# Fitting a nanobody to an Asp23/Gls24 family protein

How does a binder grip a helical surface where small alanines lie among charged side chains? Alanine offers little area to bury, and charged groups give up water at a cost unless they find partners. This is the problem posed by the target, an Asp23/Gls24 family envelope stress response protein from Actinokineospora.

Target sequence: MSPEDRGTLTIAPSVVRRVAERAADSTPGAARTAGALGMGRHGAAADVDGDGPQVRLRVELALRYPAELRSVAAAVRARVADEVERITGYQVRRVEVVVTGLVAPTGKRVE

Starting nanobody: DVQLQASGGGSVQAGGSLRLSCVASQNILSFGATGWYRQVPGSQRERVALIYGNNPDYAGSVEGRFTISRDNAKNSIYLQMNNLKPEDSAVYYCRARDEEAYWGQGTQVTVSS

Computed backbone of the complex, before any changes:
Amino acid sequence: MSPEDRGTLTIAPSVVRRVAERAADSTPGAARTAGALGMGRHGAAADVDGDGPQVRLRVELALRYPAELRSVAAAVRARVADEVERITGYQVRRVEVVVTGLVAPTGKRVE
Amino acid sequence: DVQLQASGGGSVQAGGSLRLSCVASQNILSFGATGWYRQVPGSQRERVALIYGNNPDYAGSVEGRFTISRDNAKNSIYLQMNNLKPEDSAVYYCRARDEEAYWGQGTQVTVSS
């Protein structure tokens, strides 16, 4: 029996968004920050464009202030795409990462 | 257009070793993540090992047995596969990703018991 015989499956954008946010937050170097309006600390925020089978993602997050910010952002991008594809079966055409803040490490540097 | 050329596959007895190579047509550092996937016919490709910047990340099934590395001067990434098992038999693909993904041609690895 072919998949066409059983109708179509669509995964809600909120599920895709949550998967993307969790993957971003799990990346070494990702940081939580206070909200712009004084709200509590929060992790990555994702926006999803499309409802399958192809999606485009935009992920906003803060990063810890290491020497290799570009490498951390690239790791976020790759990890988010891989996890969304693995869990949903969708094809991630593009992942844009926007760094919204930097969080300095405490006690890790001489300064 | 980005081209990736994988090589180094072959047949080996269980417990043996192989080293895969992948050469990129442009600077390997221009990609945020590079590494290896594998596929058995009828299944989805699965992640084997990736480098994110300077950090390697391995699938649990290969951790401790496989080592990913890169040589930036040669635009190459490598997968050293030790203590191979029959379940490691697959077509291995290299991949480079920044915002989009680019795949190489596969190289067959066959591990006999």
């Amino acid at each position: 029996m072919s998949p066409e015989d059983r109708g179509t499956l669509t995964i809600a954008p909120s599920v895709v968004r949550r998967v993307a946010e969790r993957a971003a937050d799990s990346t070494p170097g990702a940081a939580r920050t206070a909200g712009a309006l004084g709200m509590g600390r929060h992790g990555a925020a994702a926006d999803v464009d499309g409802d399958g089978p192809q999606v485009r993602l935009r992920v906003e997050l803060a990063l810890r202030y290491p020497a290799e910010l570009r490498s951390v952002a690239a790791a976020v991008r790759a990890r988010v795409a891989d996890e969304v594809e693995r869990i949903t079966g969708y094809q991630v055409r593009r992942v844009e990462v926007v760094v919204t803040g930097l969080v300095a490490p405490t006690g890790k540097r001489v300064e | 257009d980005v081209q990736l050329q994988a090589s180094g596959g072959g047949s080996v007895q269980a417990g043996g070793s192989l080293r895969l190579s992948c050469v990129a047509s442009q600077n390997i550092l221009s990609f945020g993540a590079t590494g290896w996937y594998r596929q058995v016919p009828g299944s989805q490709r699965e992640r084997v090992a990736l480098i994110y910047g300077n950090n390697p990340d391995y699938a649990g099934s290969v951790e401790g047995r496989f080592t990913i590395s890169r040589d930036n001067a040669k635009n190459s990434i490598y997968l050293q596969m030790n203590n191979l098992k029959p379940e490691d038999s697959a077509v291995y693909y290299c991949r480079a990703r920044d915002e989009e993904a680019y795949w190489g041609q596969g190289t067959q690895v066959t591990v006999s018991s």

All structures and binding changes here are computed rather than measured. Numbering is sequential along each chain, without an antibody scheme. Every edit is to the binder, and each candidate is built from and compared with the best design so far.

## Leucine in place of Ala33, alanine in place of Glu99

Ala33 in CDR1 grazes target Ala78. Glu99 in CDR3 rests against target Arg77 and forms a salt bridge with target Arg94. What does changing both do?

Prediction: The candidate ranks worse, with no reliable pose. Losing the salt bridge may contribute.

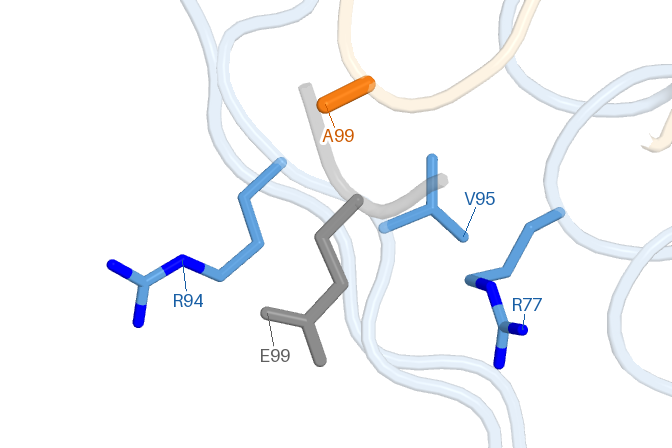
Alanine in place of Glu99 near target Arg77 and Arg94, with the old side chain gray, the new orange and the target blue. Throughout, dashed lines are the polar contacts of just the one model drawn; the text goes by what most predictions agree on, which may be fewer bonds.

## Leucine in place of Ala33, histidine in place of Tyr52, glycine in place of Arg97

Ala33 grazes target Ala78, CDR2's Tyr52 covers target Ala75, and CDR3's Arg97 lies against target Ala78 and Ala81. How does this combination fare?

Prediction: Predicted binding is reduced. The new contacts are uncertain, but glycine has no side chain to replace arginine's packing.

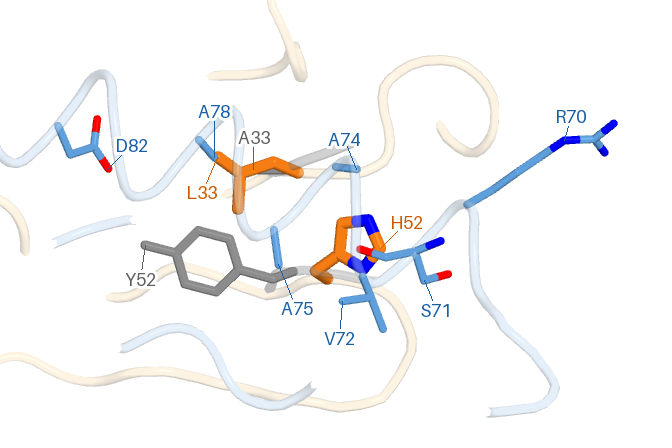
Histidine in place of Tyr52 and leucine in place of Ala33, overlaid on the earlier pose near target Ala75 and Ala78.

## Leucine in place of Gly32 and of Glu100

Gly32 in CDR1 brushes target Ala74, while Glu100 in CDR3 pairs with target Arg94. What follows from two leucines?

Prediction: This design ranks worse and cannot be placed confidently. Leucine may be too bulky at position 32.

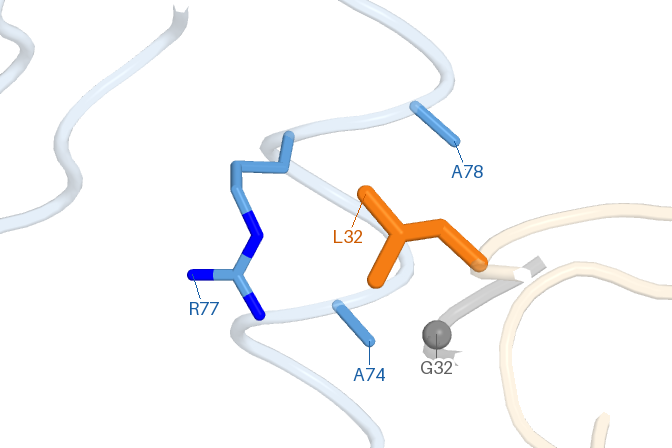
Leucine in place of Gly32, near target Ala74 and Ala78.

## Tryptophan in place of Tyr52

Tyr52 sits against target Ala75. How does a larger ring compare?

Prediction: Tryptophan alone reduces predicted binding. No dependable pose emerges, so poor fit is only an inference.

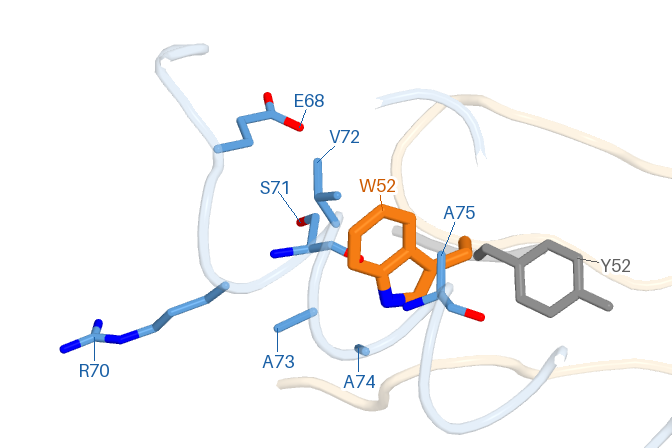
Tryptophan in place of Tyr52, overlaid on the earlier pose near target Ser71 and Ala75.

## Leucine in place of Gly32, arginine in place of Glu100

Gly32 skims target Ala74, and Glu100 bridges to target Arg94. What if added bulk accompanies a charge reversal?

Prediction: The pair ranks worse, without a clear pose. Crowding or repulsion between arginines could be responsible.

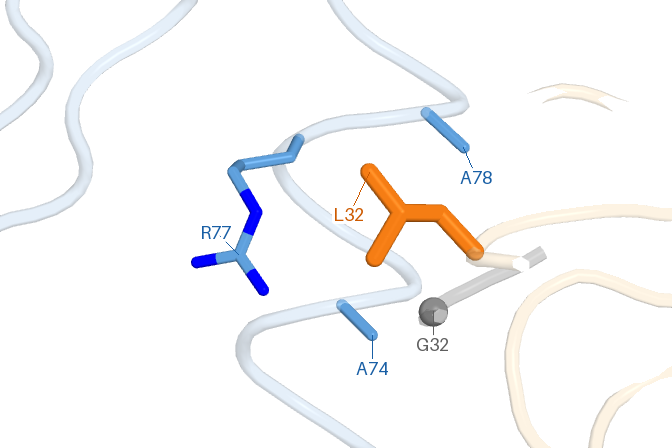
Leucine in place of Gly32, beside target Ala74, Arg77 and Ala78.

## Lysine in place of Arg97, tyrosine in place of Glu100

Arg97 contacts target Ala78 and Ala81, and Glu100 pairs with target Arg94. What happens when one charge stays and the other goes?

Prediction: Predicted binding is improved, and both edits carry forward. The pose shifts: Lys97 lies against target Asp82, while Tyr100 makes no lasting contact. Binder Tyr52 trades packing against target Ala75 for target Arg79 and hydrogen-bonds to target Asp82, which loses its bond to binder Tyr37. Binder Asn55 reaches target Pro28. The gain may come from this rearrangement, though neither edit can be credited alone.

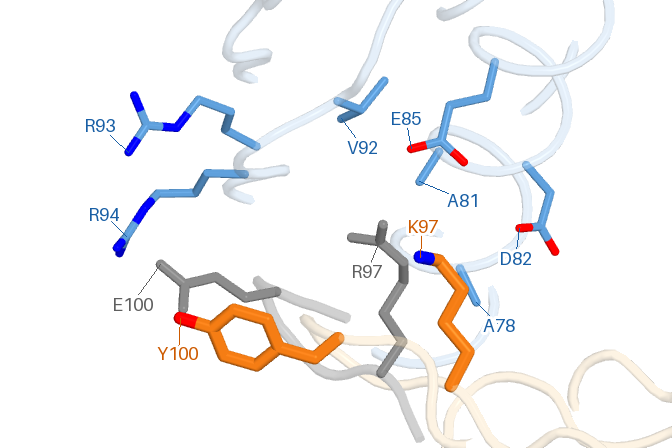
Lysine in place of Arg97 and tyrosine in place of Glu100, with target Asp82 and Arg94.

## Tryptophan in place of Tyr52, threonine in place of Glu99

Tyr52 now contacts target Ala78, Arg79 and Asp82, hydrogen-bonding to the last. Glu99 hardly reaches target Arg94. How do the replacements rank?

Prediction: They rank far worse, with no trustworthy pose. Losing tyrosine's hydroxyl is a plausible cause.

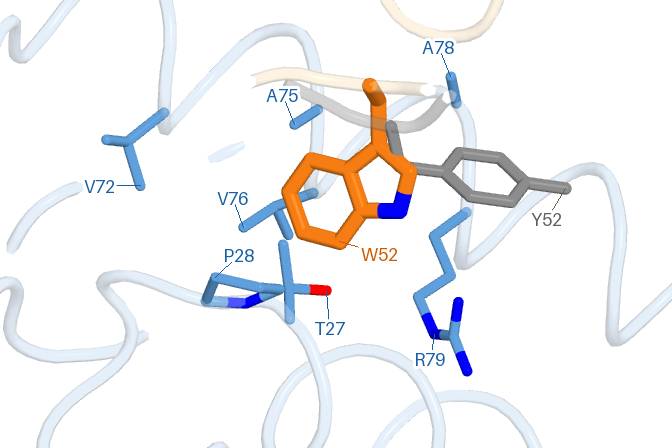
Tryptophan in place of Tyr52, overlaid on the earlier pose near target Ala78 and Arg79.

## Alanine in place of Leu50, phenylalanine in place of Tyr52, tyrosine in place of Lys97

All three old residues meet target Asp82: CDR2's Leu50 faintly, Tyr52 with a hydrogen bond, and Lys97 by packing. What is the effect?

Prediction: Predicted binding is reduced, and placement is uncertain. Removing a hydroxyl and a positive charge probably leaves the target's carboxylate less well partnered.

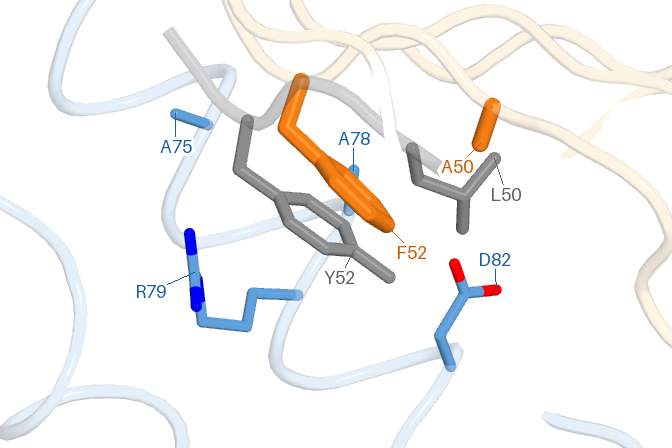
Phenylalanine in place of Tyr52 and alanine in place of Leu50, near target Arg79 and Asp82.

## Isoleucine in place of Phe31, valine in place of Gly53

Phe31 in CDR1 has no stable target contact, and Gly53 in CDR2 grazes target Ala75. What do branched side chains do here?

Prediction: The candidate ranks far worse and lacks a reliable pose. The sparse earlier contacts do not explain why.

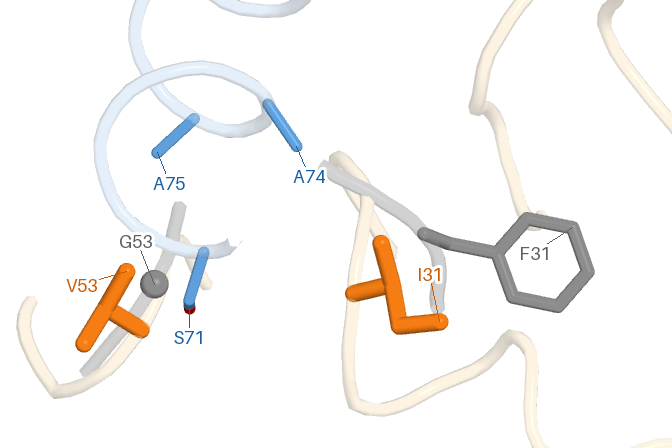
Valine in place of Gly53 and isoleucine in place of Phe31, overlaid on the earlier pose near target Ser71 and Ala75.

## Serine in place of Gly32 and of Tyr52, lysine in place of Leu50

Gly32 skims target Ala74, Ala75 and Ala78. Leu50 brushes target Asp82, Tyr52's hydrogen-bond partner. How does this polar set fare?

Prediction: Predicted binding is greatly reduced, with the pose unresolved. Serine at 52 keeps a hydroxyl but probably lacks the ring's reach and packing.

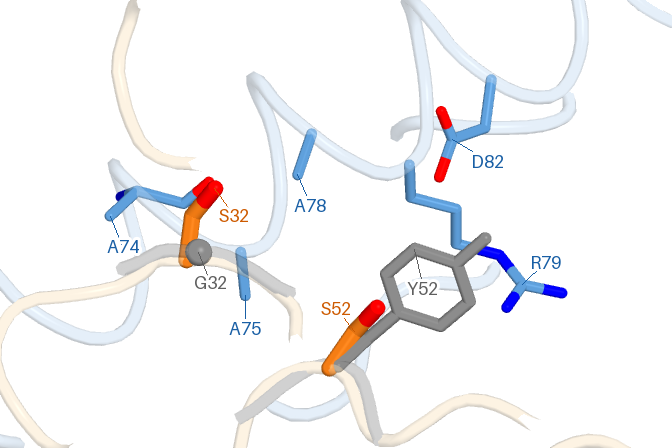
Serine in place of Tyr52 and of Gly32, overlaid on the earlier pose near target Ala78 and Asp82.

## Asparagine in place of Gly53, tryptophan in place of Glu99

Gly53 only just meets target Ala75, as Glu99 does target Arg94. What comes of enlarging both?

Prediction: The result ranks far worse. Without a dependable pose, the contacts offer no explanation.

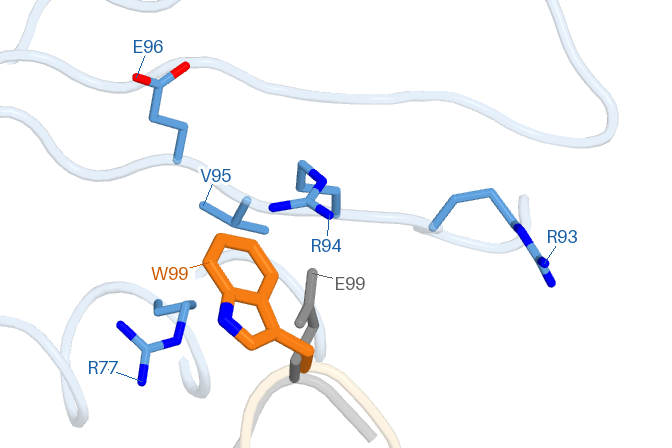
Tryptophan in place of Glu99, near target Arg77 and Arg94.

## Tryptophan in place of Tyr52, glutamate in place of Asp57

Tyr52 hydrogen-bonds to target Asp82. Asp57 in CDR2 forms a salt bridge with target Arg79, close to the like charge of target Glu83. How do larger relatives compare?

Prediction: Predicted binding is sharply reduced, and no clear pose results. Tryptophan is again a suspect, although the longer acid could also disturb the bridge.

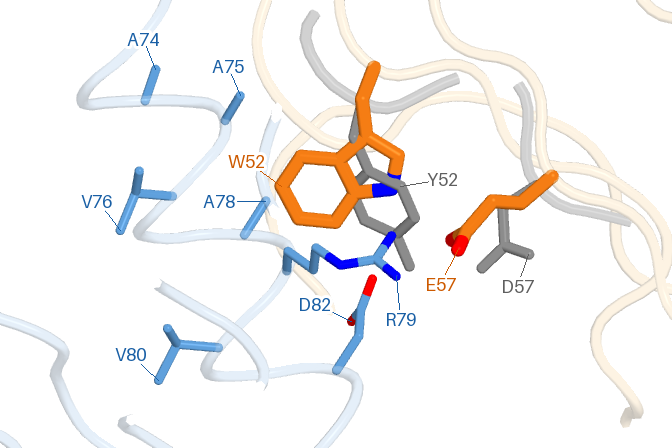
Tryptophan in place of Tyr52 and glutamate in place of Asp57, overlaid on the earlier pose near target Arg79 and Asp82.

## Lysine in place of Leu50, phenylalanine in place of Tyr52

Leu50 grazes target Asp82, which accepts Tyr52's hydrogen bond. What happens when a positive charge arrives and the hydroxyl leaves?

Prediction: This pair ranks far worse, with uncertain placement. Lysine apparently cannot make up for the missing bond, and may itself be costly.

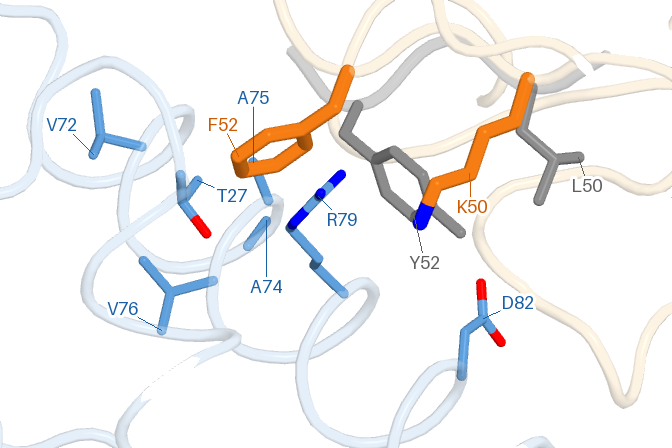
Phenylalanine in place of Tyr52 and lysine in place of Leu50, overlaid on the earlier pose near target Arg79 and Asp82.

## Leucine in place of Gly53

Gly53 makes only glancing contact with target Ala75. What does leucine alone do?

Prediction: It ranks better and is kept. Leu53 nestles against target Pro28 and Ser71, probably burying surface that glycine leaves open. It reaches farther than valine and is less polar than asparagine, though both of those come with other edits.

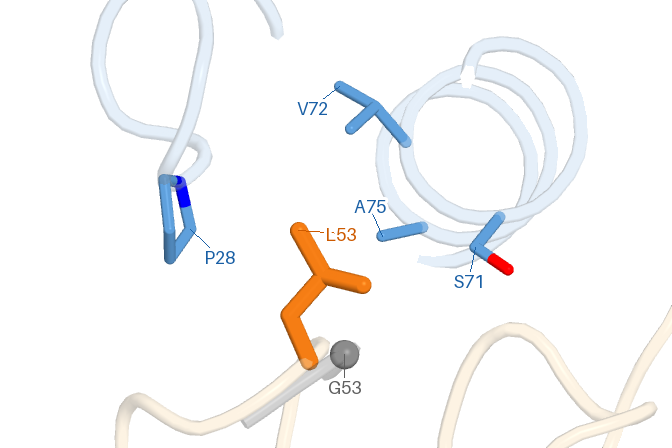
Leucine in place of Gly53, with target Pro28, Ser71, Val72 and Ala75.

## Alanine in place of Gly32, isoleucine in place of Leu50, lysine in place of Asn55

Gly32 skims target Ala74, Ala75 and Ala78, Leu50 brushes target Asp82, and CDR2's Asn55 rests on target Pro28. Where does this trio rank?

Prediction: It ranks better, and all three edits carry forward. Ala32 packs against target Ala74, while Ile50 and Lys55 keep their predecessors' contacts. A methyl group may fill a small gap at 32, but its contribution is not isolated.

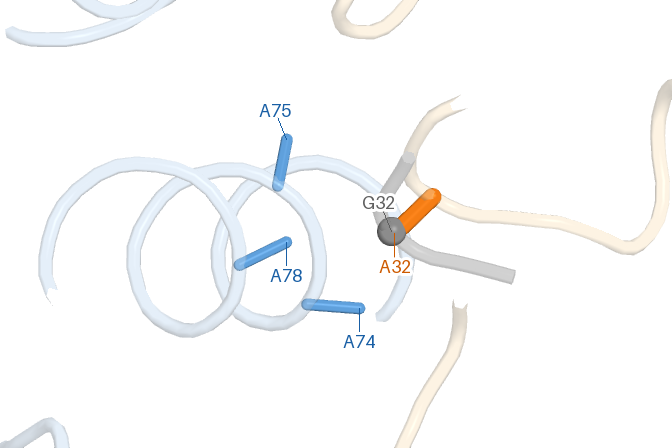
Alanine in place of Gly32, facing target Ala74, Ala75 and Ala78.

## Tyrosine in place of Lys97

Lys97 lies along target Ala78 and Asp82. How does an aromatic ring compare?

Prediction: Predicted binding is greatly reduced, with no reliable pose. A flexible, positive side chain probably suits this acidic spot better than a bulky neutral one.

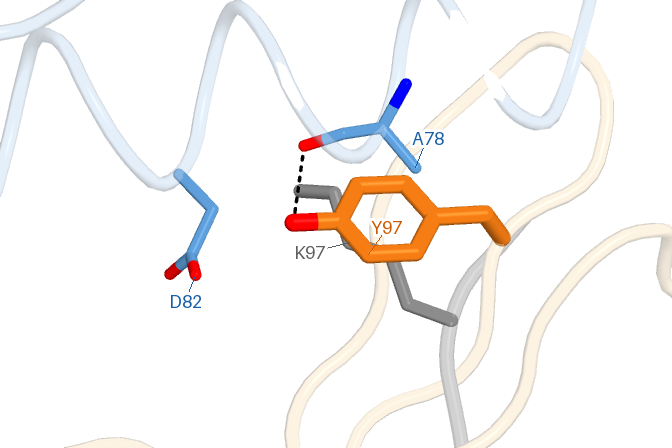
Tyrosine in place of Lys97, near target Ala78 and Asp82.

## Glycine in place of Leu53, aspartate in place of Asn54

Leu53 now covers target Pro28, Ser71, Val72 and Ala75, while neighboring Asn54 grazes that proline. What do these edits do?

Prediction: The candidate ranks far worse. Gly53 merely brushes target Ala75, and Asp54 still grazes target Pro28. Lost leucine packing is the likely cause, though the added charge may contribute.

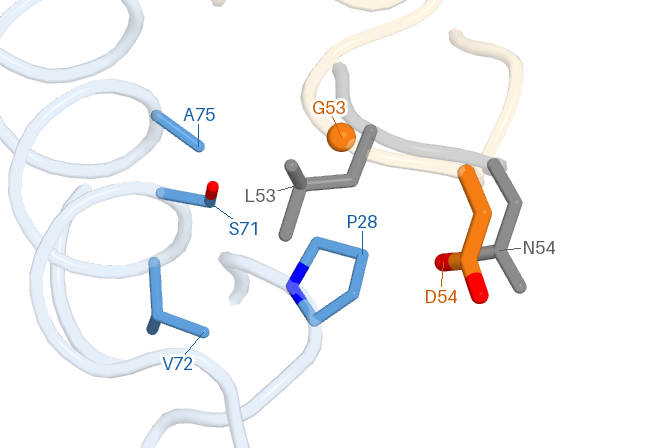
Glycine in place of Leu53 and aspartate in place of Asn54, near target Pro28 and Ala75.

## What this target wants from a binder

The best design overall carries Ala32, Ile50, Leu53, Lys55, Lys97 and Tyr100. It ranks far better than the start, and its predicted interface is moderately confident.

Final sequence: DVQLQASGGGSVQAGGSLRLSCVASQNILSFAATGWYRQVPGSQRERVAIIYLNKPDYAGSVEGRFTISRDNAKNSIYLQMNNLKPEDSAVYYCRAKDEYAYWGQGTQVTVSS

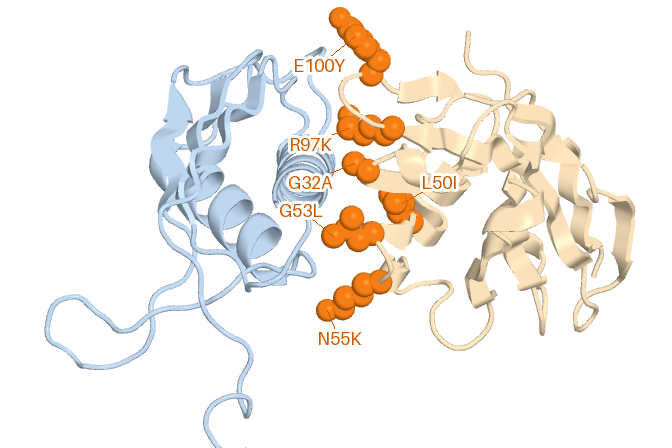
The final complex, with the target pale blue, the binder pale orange and side chains that differ from the start as orange spheres.

The predictions favor surrounding target Asp82 with a hydrogen-bonding ring, binder Tyr52, and two positive side chains, binder Arg95 (a salt bridge) and Lys97. An acid at binder position 57 pairs with target Arg79. Charge matching remains imperfect, since binder Asp57 sits near target Glu83 and binder framework Arg47 lies against target Arg86.

For the uncharged surface, they favor leucine at binder position 53, over target Pro28, Ser71, Val72 and Ala75, with binder Lys55 also against the proline and a small alanine at 32 facing target Ala74. The clearest things to avoid are tryptophan at binder position 52 and tyrosine at 97, each of which reduces predicted binding alone. Other replacements of Tyr52, and leucine at 32, are also disfavored, though that evidence comes only from combined edits.